# A nanobody interface with sarcosine oxidase subunit gamma

The starting nanobody sits against the strands of its target, sarcosine oxidase subunit gamma from Alphaproteobacteria. CDR3 supplies most of the contact, with CDR1 and CDR2 alongside. All structures and binding effects described here are computed, and none is measured.

Target sequence: MRLASLAARGADIDGFRAAVEREFGAALPLRPGRSAHGTTAFVCSGRHQWLVVGGASGELLPRLASCVGESGYVTDLTGSRTVVRISGTRARDGLMKLLPIDLHEDAFCVGSAASTVAVRMPVQIWQTDEGPTYEITASRSYGLSLWKALLAAFAEYGCETVR

Starting nanobody: QVQLVESGGGLVQAGGSLRLSCAASGRTFILFTMGWFRQAPGKEREFVAAIGQDGGSTYYADSVKGRFTISRDNAKNTVYLQMNSLKPEDTAVYYCAAANQLFPSEDADDYDYWGQGTQVTVSS

Folding the sequences together gives this model.
Amino acid sequence: MRLASLAARGADIDGFRAAVEREFGAALPLRPGRSAHGTTAFVCSGRHQWLVVGGASGELLPRLASCVGESGYVTDLTGSRTVVRISGTRARDGLMKLLPIDLHEDAFCVGSAASTVAVRMPVQIWQTDEGPTYEITASRSYGLSLWKALLAAFAEYGCETVR
Amino acid sequence: QVQLVESGGGLVQAGGSLRLSCAASGRTFILFTMGWFRQAPGKEREFVAAIGQDGGSTYYADSVKGRFTISRDNAKNTVYLQMNSLKPEDTAVYYCAAANQLFPSEDADDYDYWGQGTQVTVSS
């Protein structure tokens, strides 16, 4: 999994968006949300800025940089942020014990994304499928604390950890 | 519901240094990107520097790059602007700003909360 930040530079957001969408085949969300195509996903992280999630291939960063040139900023986050995937029929229940947000289906669905706090750790979370599956990201410095908080939240349901 | 209070401004000779501080009230400081903007008399407000939520991302205006350093101390809910090698054209009111977003922005319209400003005057 590769992770990057992408931010628009300058006033022409429509042109910036069109260029990225043409290259990657996915819409750039202008409001909190996630859009994906193939192995690439874009998650709104603020006004005119996104987290970009790519597959294991090494081409995400070069493609982004080449695509936006001087019209945007691209930074590699793969080594500086932790991503945890949570999946299963009880995923929503366990996560709502940890996060102060409503994850019920009518409030949070595939394509939804949010910035919030897990305990005192700033995190971003998004839903990737109807299983449901969620991915949570935090700074790498919180990686162990986030992992422990998730295990504690899911203790009553049981969980299987995979690498 | 966030209040921002700047301090550390004043009068300084050209070539000198100042350190601005911005104290934030409220429990959500760790969720904010923080920025510094400035406005000289008769001019538009302009971007100076910004620092992202985790402190790892920083942006600087070209006119201050290499002379100014932005930093944050999440334990104290405070962001700093260290200003070195000051020039008369740095004279302005400096404003602290906050946005609920992960990464820095140069665009003042992205910032939701603003301080009252602190005057910096650089004499020649």

Numbering runs sequentially along each chain, without an antibody scheme, and residues belong to the nanobody unless marked as the target's. L102 and F103 rest on target S45 and L51, L31 lies against target V117 and P122, and D110 forms a salt bridge with target R47. Each variant is made from the baseline, the best design so far, and compared with it.

## CDR3 and the target strands

Q: P104 in CDR3 only grazes target Q49. What does P104G do?

A: Predicted binding is reduced, and no reliable pose emerges. Proline restricts the backbone while glycine frees it, so the loop may lose a useful shape.

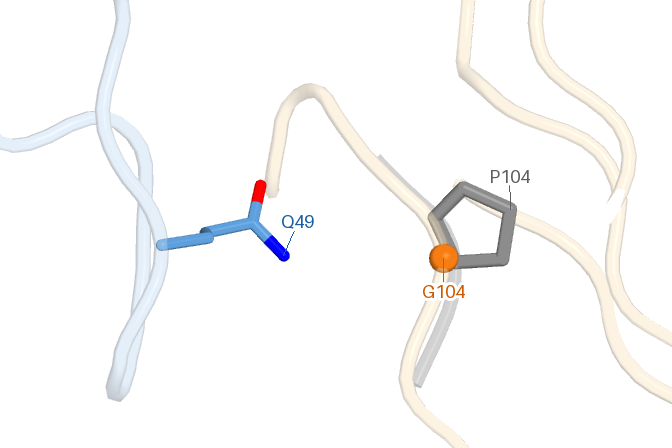
P104G beside target Q49, with the old side chain in gray, the new one in orange and the target in blue. Each close-up shows one of several predicted models, with close polar atoms joined by dashes; a bond that most other predictions lack is treated as absent in the text.

Q: A99 in CDR3 makes no steady contact, and P104 brushes target Q49. How does A99D/P104A fare?

A: It scores below the baseline, with its placement uncertain. The added charge, the missing proline ring or both could be responsible.

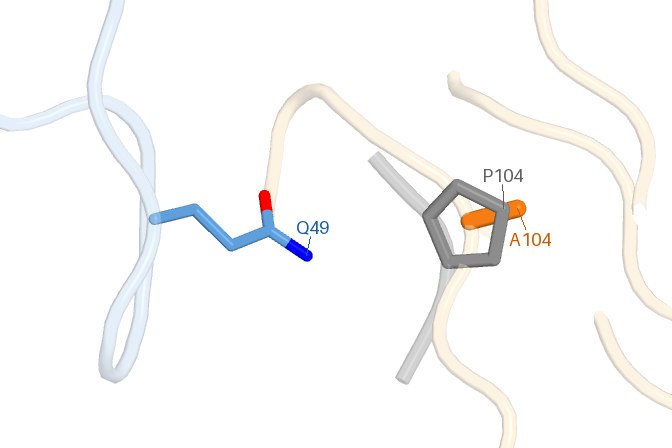
P104A next to target Q49.

Q: F103 lies against target S5, S45, Q49, L51 and L77, and its backbone hydrogen-bonds to that glutamine. What follows from F103K?

A: Predicted binding is sharply reduced, leaving no dependable pose. Lysine's charge is probably costly to bury beside the target's leucines.

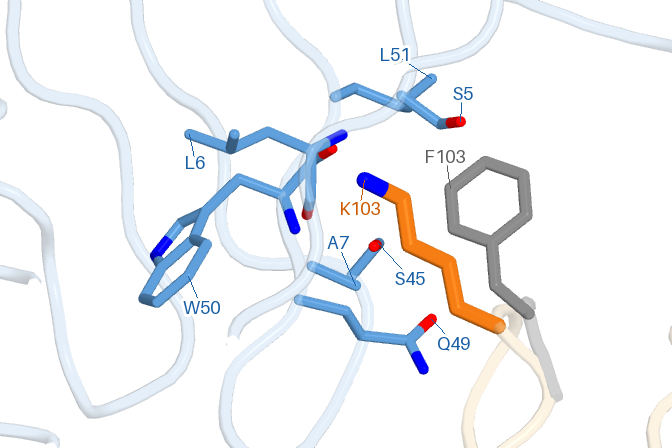
F103K laid onto the earlier design's pose, near target S5, S45, Q49 and L51.

Q: D54 in CDR2 skims target R81. L102 contacts target S45, L51 and Q124, pairing backbones with that serine. What about D54K/L102F?

A: This variant scores below the baseline and cannot be placed with confidence. Lysine may repel the arginine, or phenylalanine may crowd the leucine's site.

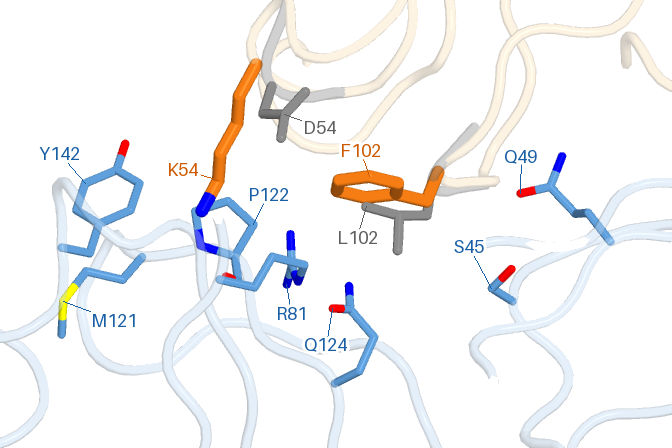
D54K/L102F laid onto the earlier design's pose, near target S45, Q49, R81 and Q124.

Q: Q101 in CDR3 rests on target Q49. What is the effect of Q101D?

A: Predicted binding is reduced, and the new contacts are unclear. A shorter, charged side chain may be a poor substitute for the neutral amide.

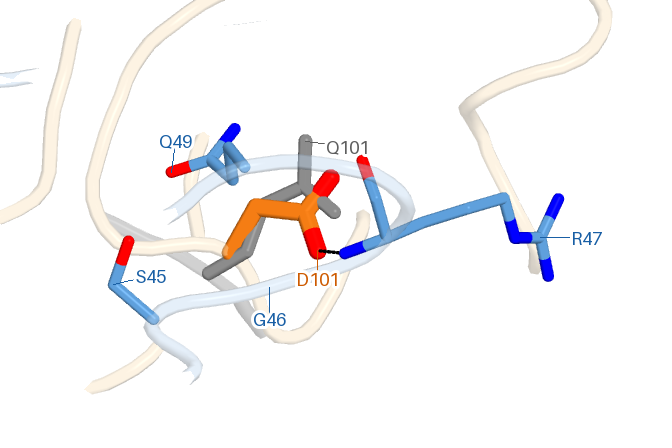
Q101D with target S45, G46, R47 and Q49.

## CDR3 and the CDR2 flank

Q: G52 in CDR2 has no lasting contact, while E106 in CDR3 leans on target Y73 and hydrogen-bonds to it. How does G52S/E106P compare?

A: It scores below the baseline, without a settled pose. Proline cannot make glutamate's hydrogen bond, and serine may strain CDR2, but neither effect is isolated.

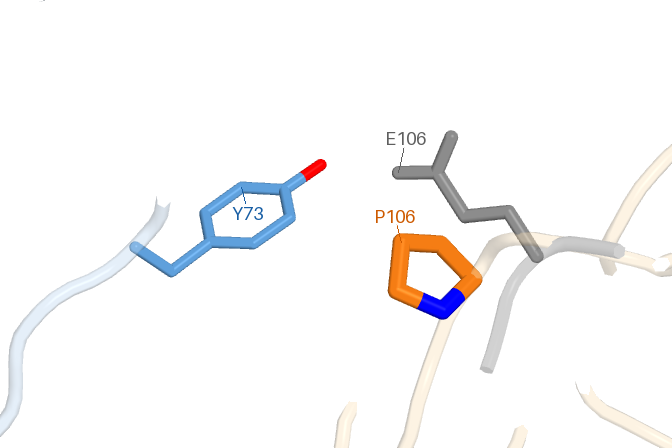
E106P beside target Y73.

Q: L102 sits on target S45, L51 and Q124, and E106 bonds to target Y73. What happens with L102F/E106D?

A: Predicted binding is greatly reduced, and no trustworthy pose results. Extra bulk at 102 and shorter reach at 106 may both contribute. The starting design remains the baseline.

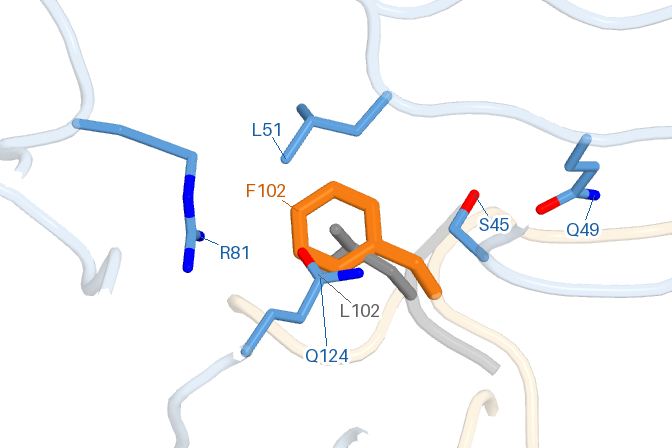
L102F among target S45, Q49, L51, R81 and Q124.

Q: F103 spans target S5, S45, Q49, L51 and L77. Where does F103M land?

A: It scores far above the baseline and replaces it. M103 contacts target S5, Q49 and T75 and keeps the backbone hydrogen bond. Elsewhere, I30 meets target V117 and the D109 backbone bonds to target R47, while Y59 eases off target Y73. Methionine is nonpolar like phenylalanine but slimmer and more flexible, which may let the surrounding loops settle better.

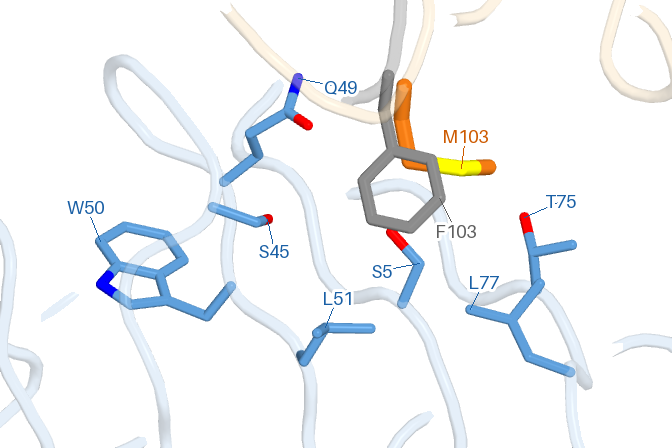
F103M with target S5, S45, Q49, L51, T75 and L77.

Q: Y59 in CDR2 now only brushes target Y73 and T75. What does Y59W bring?

A: Predicted binding is essentially unchanged, so the mutation is not kept. The larger ring does rest on target Y73, but that contact yields no clear gain here.

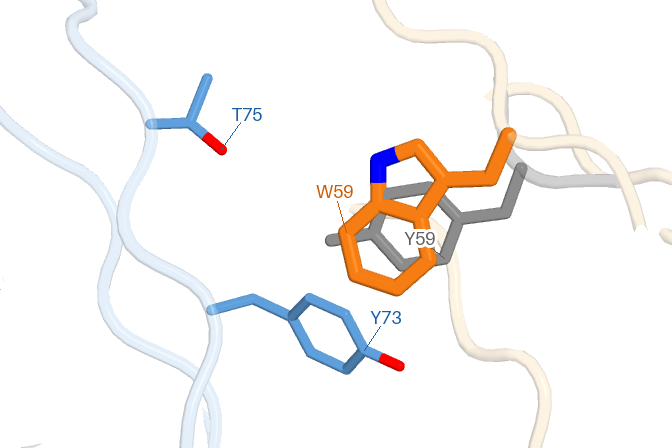
Y59W near target Y73 and T75.

Q: Q101 still lies against target Q49. How does Q101E do?

A: It scores far below the baseline, with no reliable placement. Glutamate nearly matches glutamine in shape, so negative charge is the likely problem, consistent with Q101D.

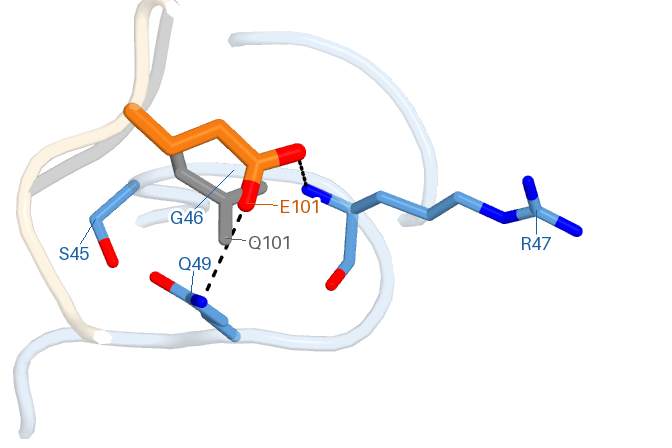
Q101E with target S45, G46, R47 and Q49.

Q: In this baseline, D54 forms a salt bridge with target R81. What comes of D54I?

A: Predicted binding is strongly reduced, and the pose becomes uncertain. Isoleucine offers the arginine no countercharge, which probably explains the loss.

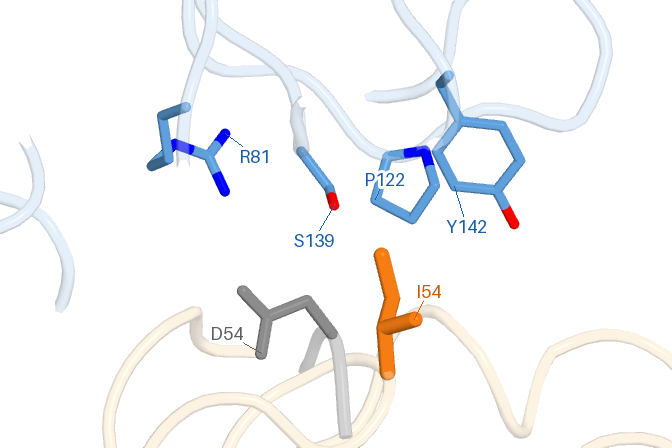
D54I near target R81, P122, S139 and Y142.

Q: And D54Y, which puts a ring and a hydroxyl in place of that partner of target R81?

A: It too scores far below the baseline and lacks a convincing pose. A hydroxyl apparently cannot stand in for the charge, and the ring may be too bulky.

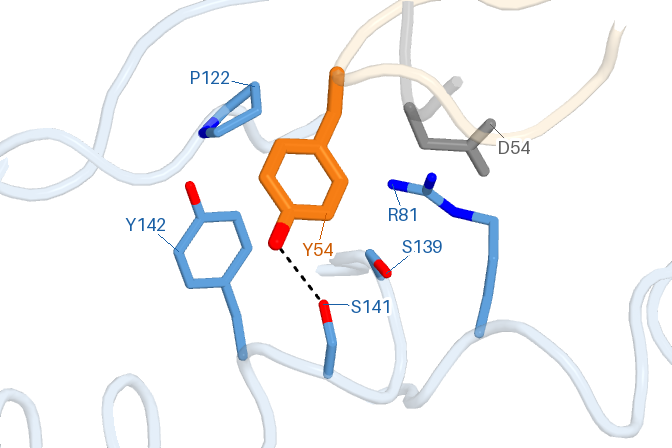
D54Y near target R81, P122, S139, S141 and Y142.

## The CDR3 stretch beside target Y73

Q: E106 hydrogen-bonds to target Y73, while D107 has no steady partner. What does E106P/D107Q do?

A: Predicted binding is improved, and both mutations join the baseline. P106 only grazes target Y73, but Q107 hydrogen-bonds to the backbone of target A8 and G10. The salt bridge with target R47 passes from D110 to D112. Glutamine's longer reach may supply a new anchor while proline stiffens the loop, though neither can be credited alone.

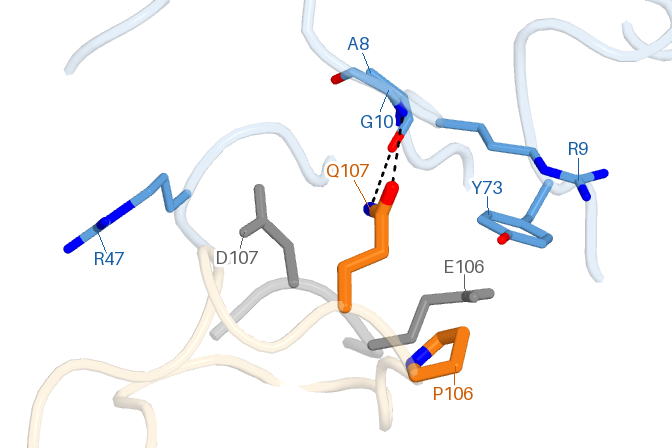
E106P/D107Q with target A8, R9, G10, R47 and Y73.

Q: P104 remains in light contact with target Q49. What is the result of P104F?

A: The variant scores far below the baseline and has no dependable pose. So slight a contact does not explain the drop; altered loop shape or crowding might.

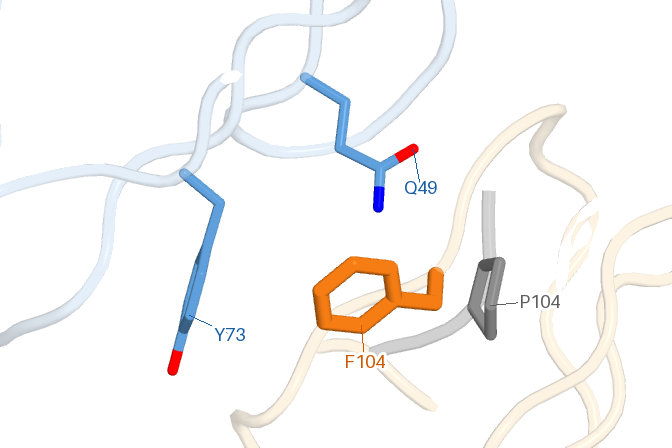
P104F near target Q49 and Y73.

Q: Y59 still skims target Y73 and T75. How does Y59W fare on the present baseline?

A: This time it scores above the baseline and is carried forward. W59 lies against target Y73, while D54 regains its salt bridge with target R81 and meets target S139. The ring finds the same partner as before, so the benefit probably depends on how the altered CDR3 seats the nanobody.

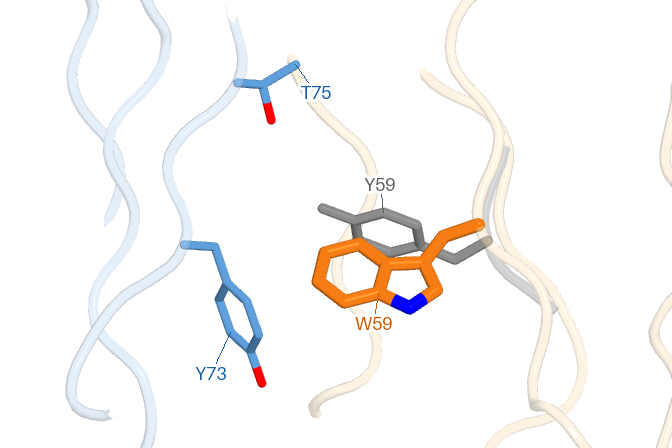
Y59W beside target Y73 and T75.

Q: P104I puts a branched side chain where proline grazes target Q49. What happens?

A: Predicted binding is heavily reduced, with the placement unresolved. Small and large replacements have all lost ground, suggesting that proline's backbone geometry matters.

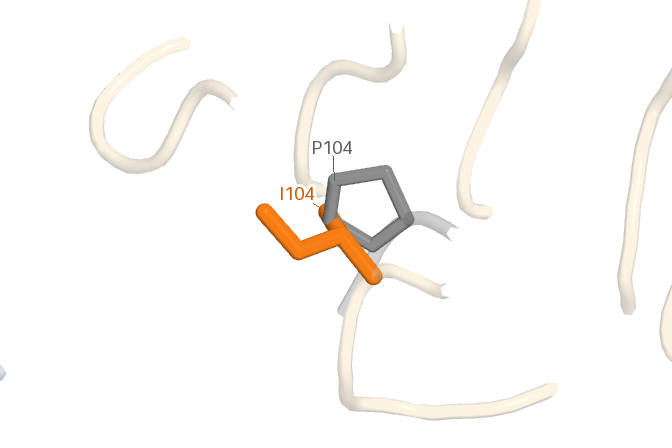
P104I, with no target residue close enough to be drawn.

## Backbone contacts and the CDR1 edge

Q: L102 contacts target S45, L51, R81 and Q124, and its backbone bonds to target S45 and Q49. The backbone of D109 in CDR3 bonds to target R47. What about L102N/D109G?

A: It scores far below the baseline, and no clear pose appears. Asparagine may sacrifice nonpolar packing and glycine may loosen the loop, but their shares are unknown.

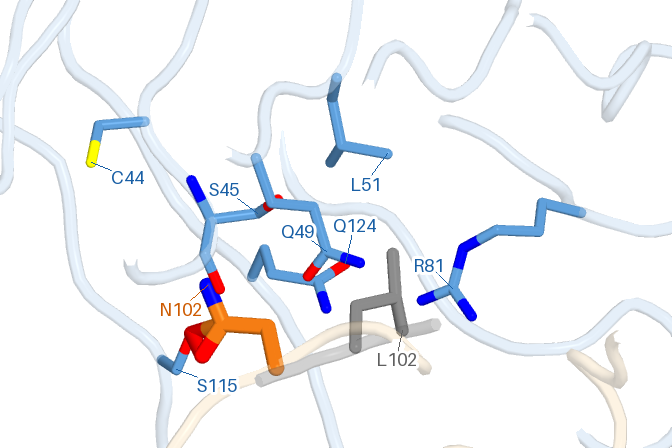
L102N among target S45, Q49, L51, R81 and Q124.

Q: I30 in CDR1 rests on target V117, and D109 holds target R47 through its own backbone. How does I30V/D109E compare?

A: Predicted binding is about the same, and the baseline stays. V30 contacts target P122 instead, E109 keeps the backbone bond, and D54 loses its contact with target S139. These conservative mutations seem to preserve the chemistry that matters.

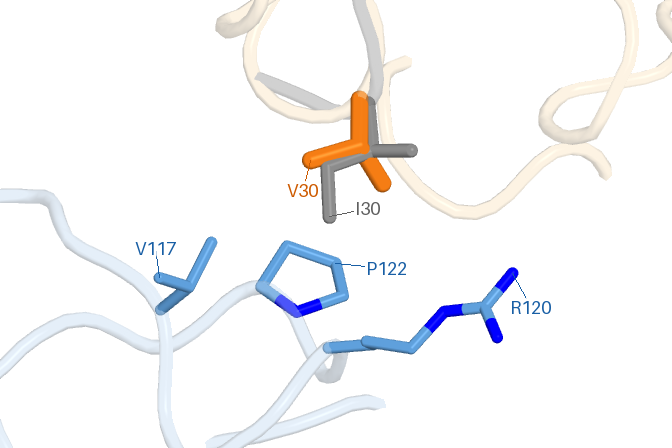
I30V near target V117, R120 and P122.

## The whole interface

The best design carries Y59W/F103M/E106P/D107Q. It scores far above the start, and its interface is predicted with confidence.

Final nanobody: QVQLVESGGGLVQAGGSLRLSCAASGRTFILFTMGWFRQAPGKEREFVAAIGQDGGSTWYADSVKGRFTISRDNAKNTVYLQMNSLKPEDTAVYYCAAANQLMPSPQADDYDYWGQGTQVTVSS

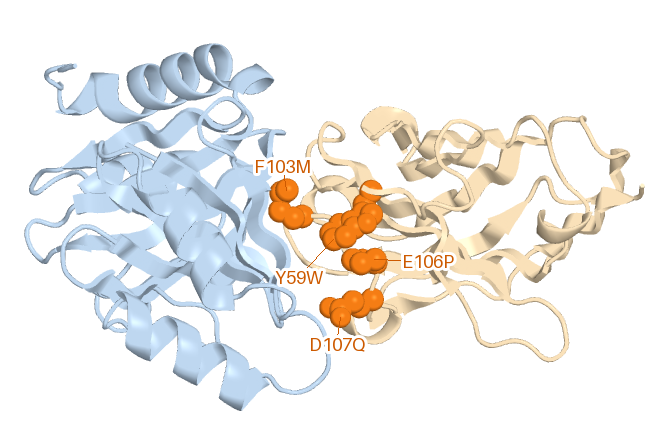
The final complex, with the target pale blue, the nanobody pale orange and side chains that differ from the start as orange spheres.

The predictions favor an uncharged CDR3 core. It has glutamine at 101 against target Q49, leucine at 102 on target S45 and L51, flexible, nonpolar methionine at 103, and proline at 104.

Around that core, they favor aspartate at 54 facing target R81 and aliphatic side chains at 30 and 31 near target V117 and P122. P106 and Q107 are favored as a pair, with the amide reaching the backbone of target A8 and G10, and in their presence so is tryptophan at 59 against target Y73. Target R47 is held by the backbone at 109 and a nearby acidic side chain.

The predictions argue against acids at 101, lysine at 103, replacing P104 and putting bulky neutral residues at 54. Aromatic or polar replacements for L102 also look unfavorable, although they appear only alongside other mutations.